# Tuning an antibody Fv against a Pseudomonas DUF2513 protein

We start with an antibody Fv that has yet to settle into a dependable position on its target, a DUF2513 domain-containing protein from Pseudomonas. Every structure here is computed, and every verdict on binding is a prediction drawn from a modeled interface.

The target, possibly one domain of the full protein: MKRDKELALRMLQVVQENADTEGMDLAHLRGALPGRHGVWTAEMIYHLGLLVEAGYLSKKAATDIDPTTVQLTWAGHDLIEQLMK

The starting design: VH: DVQLQESGPSLVKPSQTLSLTCSVTGDSFSNYTWSWIRKFPGNRLEYMGYVSRSGRTSYNPSLKSRISITRDTSKNQYYLDLNSVTTEDTATYYCANTYDFYWGQGTLVTVSA VL: DIVLTQSPATLSVTPGNSVSLSCRASQSVKQILHWYQQKSHESPRLLIKYAKTLESGIPSRFSGSGSGTDFTLSINSVETEDFGMYFCQQAGQLPYTFGGGTKLEIK

Predicted starting complex, target first:
């Protein structure tokens, strides 16, 4: 699979606009993207994985009380600015 | 596509428990969070609560002592129990998936002596 | 609870004209605000998700804007099938809440 910089930018921007200090519910990130709700495509899984592994997003796994969340990192903010040039 | 269908009694007496079933067909059950929403006479909508895929629940505080939402994944069914109903609980009840925006057709439940 | 105030309560319009419907939140819901249409005897239909994202299969004459507390649903060149109730819903904070609705009717 090839990197899609537009998709990566869209994911980062959704988190930037919607996360609070505790991050953003991963289900809301999926919902804000086009396509069938609740279904993560292989491309979306791939890009989420790249962004988390590279340190642009951090991911906190679900507990019995809290959903899986994502948060934009400092590097993630920098990448948004870089991709928007 | 996902289809949701509410079923249960259309008439319930005050002080009894209102019990409804949501049957889900079409897609993988595991991808959805299941909600109950009701519409009162006069078009006011109230989010009642949900049960998640993992079984975690969240209830509207206005209903917390009276509401229970449960699931049976083997039957692709979700359930609403609302205890101690009054005539003010008369409404059209919908099952819905709030994250995925699927809604059932709704079922009118009247609470009357 | 976050209160969503929709205005106007009723909006009378001649088909072909454009309209805007308002939804104001009592506190920020960021962009986690959805717009539904509900016609008589039907279930709500999602139009706009996350303030501005058009749902698949919804005509492009529908659009959404806003963030935080002030949101707008716009319909360019209203068609006869657009008449009905419109609700906003927030999912930024539990419990999720709905606006009181705007009735769009023929003038």
């Amino acid at each position: 699979m090839k990197r899609d910089k537009e998709l990566a930018l869209r994911m980062l921007q959704v988190v930037q606009e919607n996360a609070d200090t505790e991050g953003m519910d991963l289900a809301h990130l999926r919902g804000a993207l086009p396509g069938r709700h609740g279904v993560w495509t292989a491309e979306m899984i791939y890009h989420l994985g790249l962004l988390v592994e590279a340190g642009y997003l951090s991911k906190k796994a679900a507990t019995d009380i809290d959903p899986t969340t994502v948060q934009l990192t400092w590097a993630g903010h920098d990448l948004i600015e870089q991709l928007m040039k | 596509d996902v289809q949701l269908q509410e079923s249960g009694p259309s008439l319930v007496k005050p002080s009894q428990t209102l019990s409804l079933t949501c049957s889900v067909t079409g897609d993988s059950f595991s991808n959805y969070t299941w909600s109950w929403i009701r519409k009162f006479p006069g078009n006011r909508l109230e989010y009642m609560g949900y049960v998640s895929r993992s079984g975690r629940t969240s209830y509207n505080p206005s209903l917390k002592s009276r509401i229970s939402i449960t699931r049976d994944t083997s039957k692709n069914q979700y359930y609403l129990d609302l205890n101690s109903v009054t005539t003010e609980d008369t409404a059209t009840y919908y099952c819905a998936n709030t994250y995925d925006f699927y809604w059932g057709q709704g079922t009118l439940v009247t609470v009357s002596a | 609870d976050i209160v969503l105030t929709q205005s106007p309560a009723t909006l009378s319009v001649t088909p072909g004209n454009s309209v805007s419907l308002s939804c104001r939140a009592s506190q920020s819901v960021k962009q986690i605000l959805h717009w539904y249409q509900q016609k008589s005897h039907e279930s709500p239909r999602l139009l706009i998700k996350y303030a501005k994202t058009l749902e698949s299969g919804i005509p492009s004459r529908f659009s959404g804007s806003g963030s935080g507390t002030d949101f707008t649903l716009s319909i360019n060149s209203v068609e006869t099938e657009d008449f009905g109730m419109y609700f906003c819903q927030q999912a930024g904070q539990l419990p999720y809440t709905f606006g009181g609705g705007t009735k769009l009717e023929i003038k």

HC and LC mark the binder's heavy and light chains, each numbered sequentially. Residues without those labels belong to the target.

## Step 1: HC N31F + HC Y99H

We put phenylalanine in CDR-H1 and histidine in CDR-H3, where neither original residue has a known partner. The predicted verdict on this pair is a loss. Placement stays uncertain, so contacts cannot tell us why.

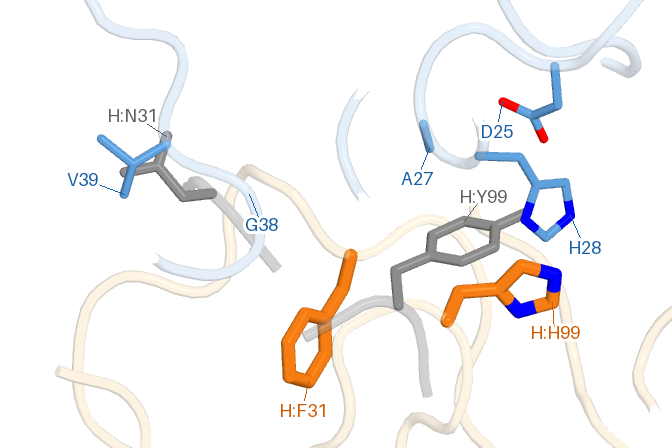
HC N31F + HC Y99H with target D25, A27, H28, G38 and V39, showing old side chains in gray, new ones in orange and the target in blue. Here and below, any dashes link polar atoms that lie close in one sampled model; the text goes by what most predictions agree on, which may be fewer bonds.

## Step 2: HC D100T + LC Y50Q

Here CDR-H3 gives up an acid and CDR-L2 an aromatic ring, neither with assignable contacts. At a quick look, the pair seems to hurt predicted binding. The Fv still has no settled seat.

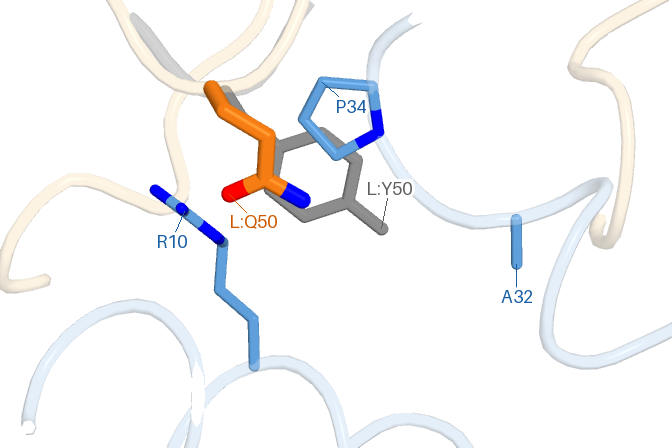
LC Y50Q with target R10, A32 and P34, the old binder overlaid on the new pose.

## Step 3: HC F101N + LC I32F

CDR-H3 trades a ring for an amide, while CDR-L1 acquires a ring. The old partners are unknown. For this variant, predicted affinity falls relative to the running best, with no trustworthy interface to explain it.

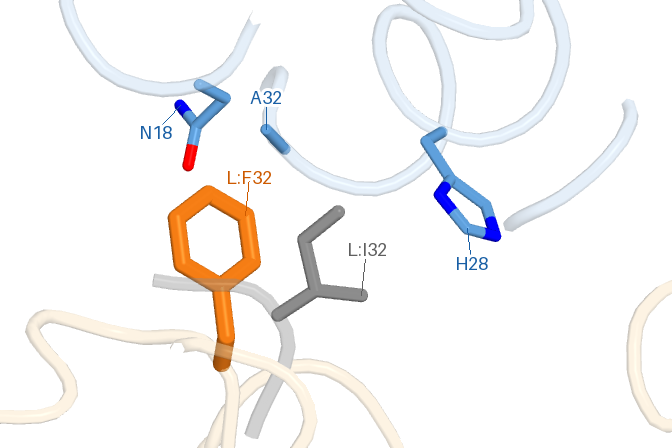
LC I32F with target N18, H28 and A32.

## Step 4: HC Y32L + LC Y50T

Now we replace two tyrosines, in CDR-H1 and CDR-L2, neither reliably placed against the target. Should we make these substitutions, recognition is expected to deteriorate. The orientation remains unresolved.

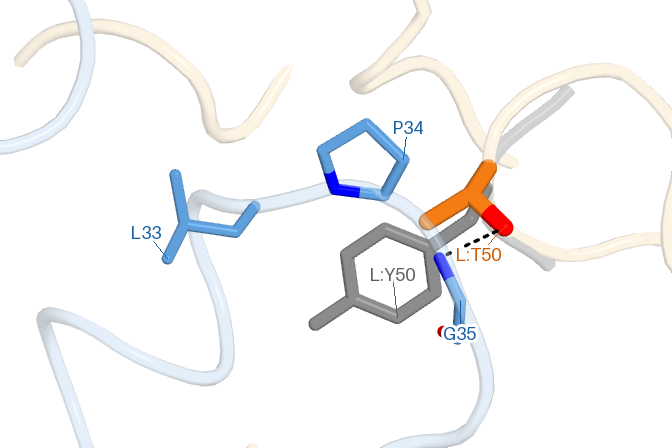
LC Y50T with target L33, P34 and G35, the old binder overlaid on the new pose.

## Step 5: HC F101L + LC Y50K

Leucine keeps the CDR-H3 position hydrophobic, and lysine brings a charge to CDR-L2. Again, we cannot say what the old rings touch. The computed verdict is a loss, and the new contacts are equally unclear.

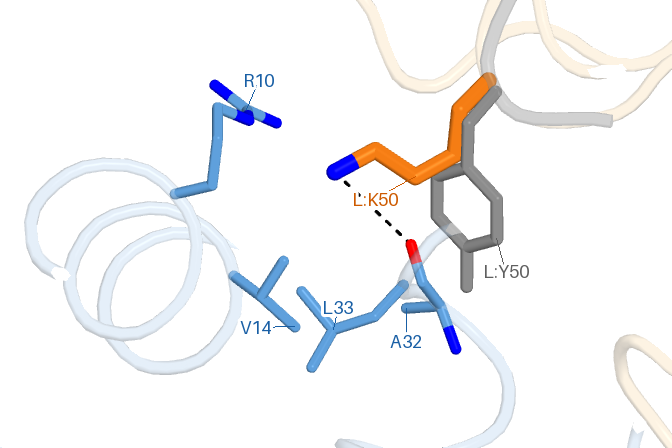
LC Y50K with target R10, V14, A32 and L33, the old binder overlaid on the new pose.

## Step 6: HC D100Y + LC I32Q

We enlarge a CDR-H3 side chain and make one in CDR-L1 polar, both without established partners. This seems to hurt modeled binding. No credible docking arrangement emerges.

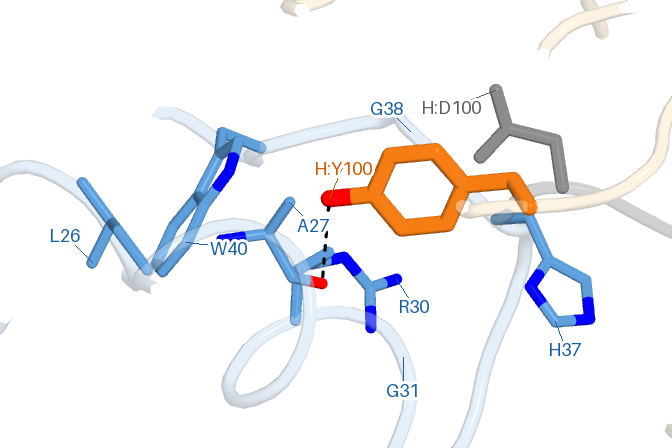
HC D100Y with target A27, R30, G31, H37, G38 and W40.

## Step 7: HC N31R + LC E55L

Adding a positive charge in CDR-H1 and removing a negative one in CDR-L2 makes the Fv more basic. The original contacts are undefined. Predicted affinity falls against the running best, and the uncertain geometry offers no reason.

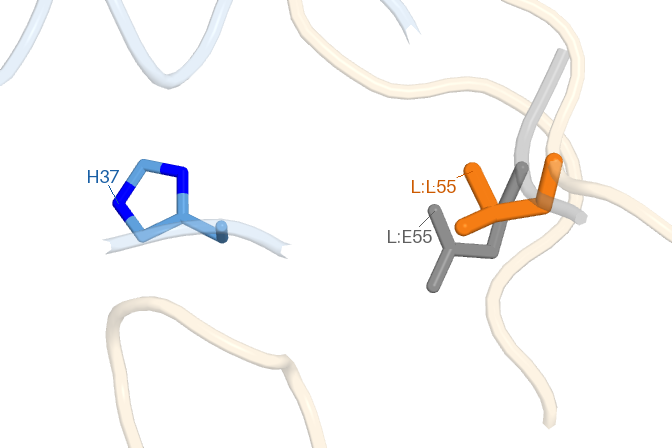
LC E55L with target H37.

## Step 8: HC N31D + LC K49I

This time the charge moves the other way: CDR-H1 gains an acid, and the framework beside CDR-L2 loses a lysine. Neither old residue has a known contact. With these substitutions, recognition is predicted to deteriorate, and the Fv remains unplaced.

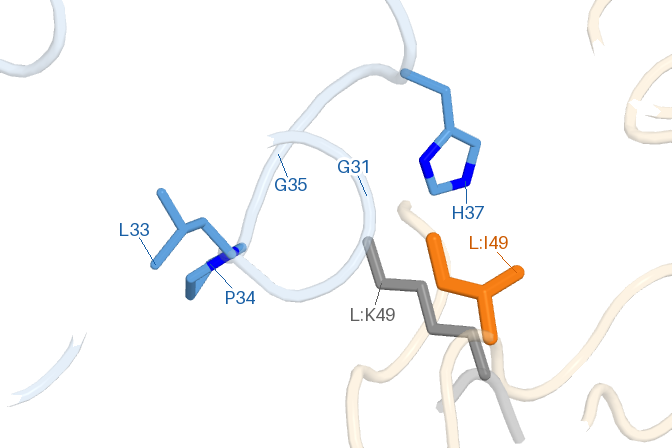
LC K49I with target G31, L33, P34, G35 and H37.

## Step 9: LC T53S + LC A91G

Each substitution removes one methyl group, in CDR-L2 and CDR-L3 respectively, from a residue with no defined partner. Our predicted verdict is a loss, without an interface to interpret. The starting design is still the running best.

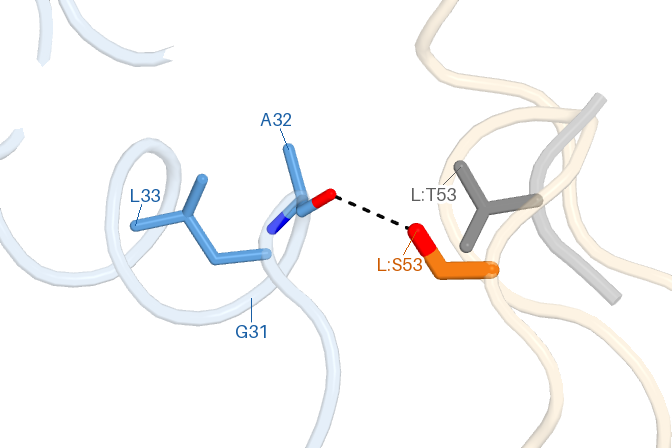
LC T53S with target G31, A32 and L33.

## Step 10: HC Y99I + LC T53S

We pair the same CDR-L2 serine with an isoleucine in CDR-H3, again with no prior contacts to go on. The combination seems to help predicted binding, and it becomes the running best.

Now we can read an interface. HC I99 rests against A27, and LC S53 grazes A32. A compact hydrophobic side chain plausibly suits the small alanine on this target helix, although neither substitution is tested alone.

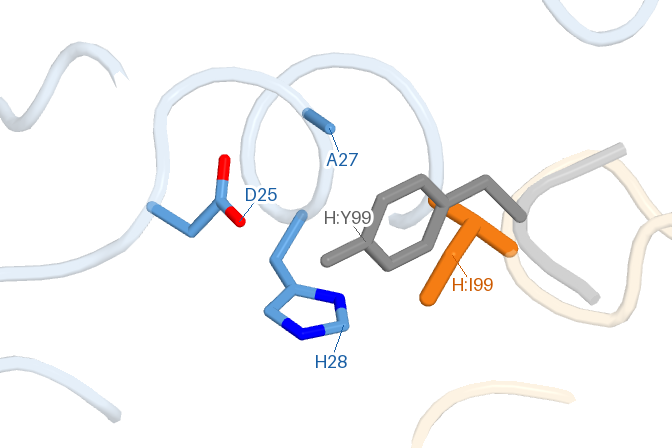
HC Y99I with target D25, A27 and H28.

## Step 11: HC S30L + HC I99T

HC S30, in CDR-H1, just brushes G38, while HC I99 sits against A27. For the leucine and threonine variant, predicted affinity falls sharply relative to the running best.

The defined pose disappears. Threonine may offer A27 too little nonpolar surface, or leucine may crowd the loop at G38. We keep neither.

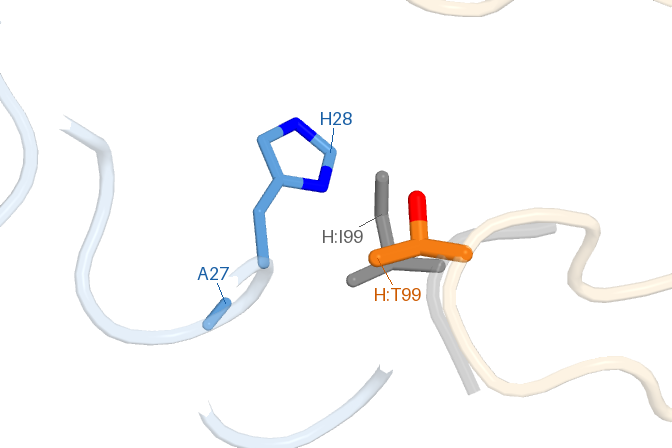
HC I99T with target A27 and H28.

## Step 12: HC R56H + LC A91S

HC R56, in CDR-H2, skims T63, D64 and I65. LC A91, in CDR-L3, hydrogen-bonds to H28 through its backbone. Should we make both substitutions, recognition is expected to improve, so we carry them forward.

HC H56 now lies against I65, and LC S91 retains the backbone bond. A compact ring may fit that hydrophobic side chain better than a long, flexible arginine does, though the serine could also contribute.

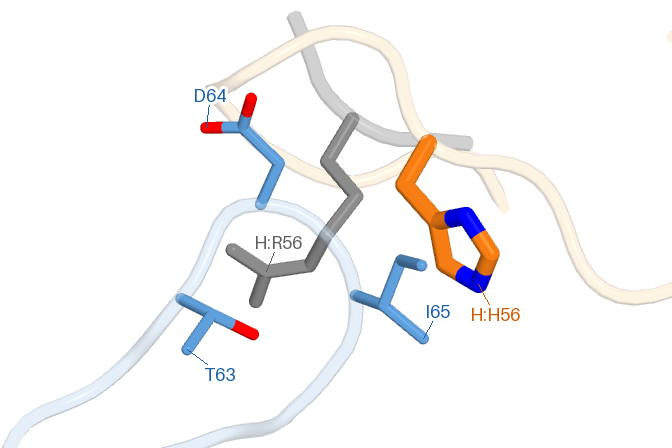
HC R56H with target T63, D64 and I65.

## Step 13: HC Y32K + HC T98I

Neither HC Y32 in CDR-H1 nor HC T98 in CDR-H3 makes lasting contact with the target. The computed verdict on replacing them is a large gain, and this becomes the running best.

HC K32 hydrogen-bonds to the backbone of G38, and HC D100 now nestles against that same glycine. Lysine has the reach and the donor group to engage an exposed carbonyl, which may anchor this target loop. HC I98 still has no steady target partner, but it could help shape CDR-H3, so the credit stays with the pair.

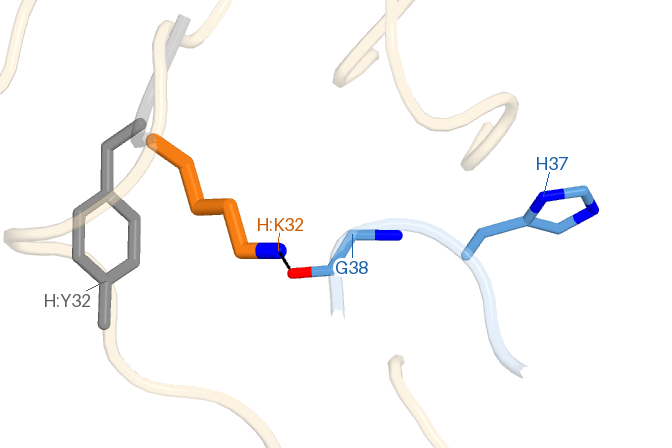
HC Y32K with target H37 and G38.

## Step 14: LC E55Q + LC S91N

LC E55 hydrogen-bonds to H37, and LC S91 has its backbone bond to H28. Putting amides at both positions seems to hurt predicted binding, so the running best stands.

Both bonds survive. HC D100 adds a backbone hydrogen bond to H37, while LC K49 exchanges packing against H37 for a hydrogen bond. Perhaps the histidine prefers a charged partner and the lost packing, or asparagine is too bulky for its place. Extra hydrogen bonds need not make a better interface.

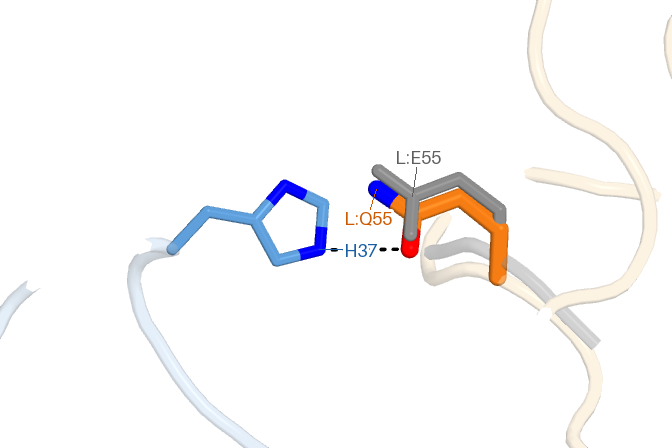
LC E55Q with target H37.

## Step 15: HC H56S + HC I99Y

HC H56 leans on I65, while HC I99 by now only brushes A27 and H28. With serine and the original tyrosine in their places, predicted affinity falls steeply, and we keep neither.

HC S56 hydrogen-bonds to the backbone of D64 but gives up the I65 packing. HC Y99 presses against A27 and H28, and LC K49 gains contact with G31. These additions do not explain the decline. Losing the ring on I65 may be costly, or tyrosine may disturb the fit against the helix.

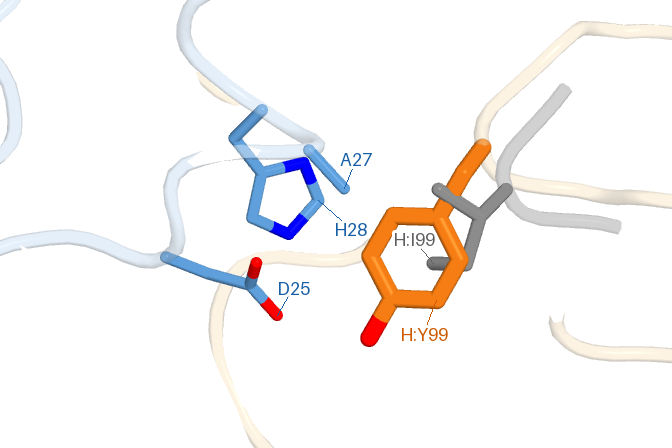
HC I99Y with target D25, A27 and H28.

## The resulting design

The overall best comes from step 13 and carries HC Y32K + HC R56H + HC T98I + HC Y99I + LC T53S + LC A91S. It is predicted to bind far better than the start, with a well-defined interface.

Its sequence: VH: DVQLQESGPSLVKPSQTLSLTCSVTGDSFSNKTWSWIRKFPGNRLEYMGYVSRSGHTSYNPSLKSRISITRDTSKNQYYLDLNSVTTEDTATYYCANIIDFYWGQGTLVTVSA VL: DIVLTQSPATLSVTPGNSVSLSCRASQSVKQILHWYQQKSHESPRLLIKYAKSLESGIPSRFSGSGSGTDFTLSINSVETEDFGMYFCQQSGQLPYTFGGGTKLEIK

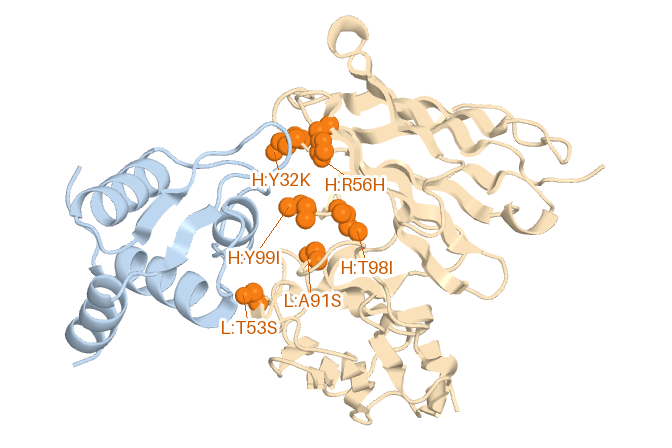
The final complex, with the target in pale blue, the binder in pale orange and side chains that differ from the start as orange spheres.

## What this target wants

The predictions favor a binder that grips the loop at H37 and G38 together with the preceding helix. At the loop, that means a long donor, HC K32, for the G38 backbone and an acid, LC E55, for H37. HC D100, HC F101 and HC Y102 pack around H37, and the tyrosine also bonds to its backbone. The framework helps: HC D1 forms a salt bridge with R36, while LC K49 touches H37 and bonds to the backbones of G31 and L33.

On the helix, the aromatic LC Y50 covers H28, G31 and A32 and hydrogen-bonds to H28, as does the backbone of the small LC S91. LC I32 spans H28 and N18, with LC K30 and LC Q31 extending the contact around E17 and N18. The models also favor a compact hydrophobic residue at HC 99, near A27, and a ring at HC 56 against I65.

They disfavor the combinations that put threonine or tyrosine back in place of HC I99, shrink HC H56 to serine, or bring amides to LC 55 and LC 91. Because substitutions come in pairs, these individual preferences remain inferences. Above all, be wary of trading packing for a hydrogen bond: both variants that do so are predicted to bind less well.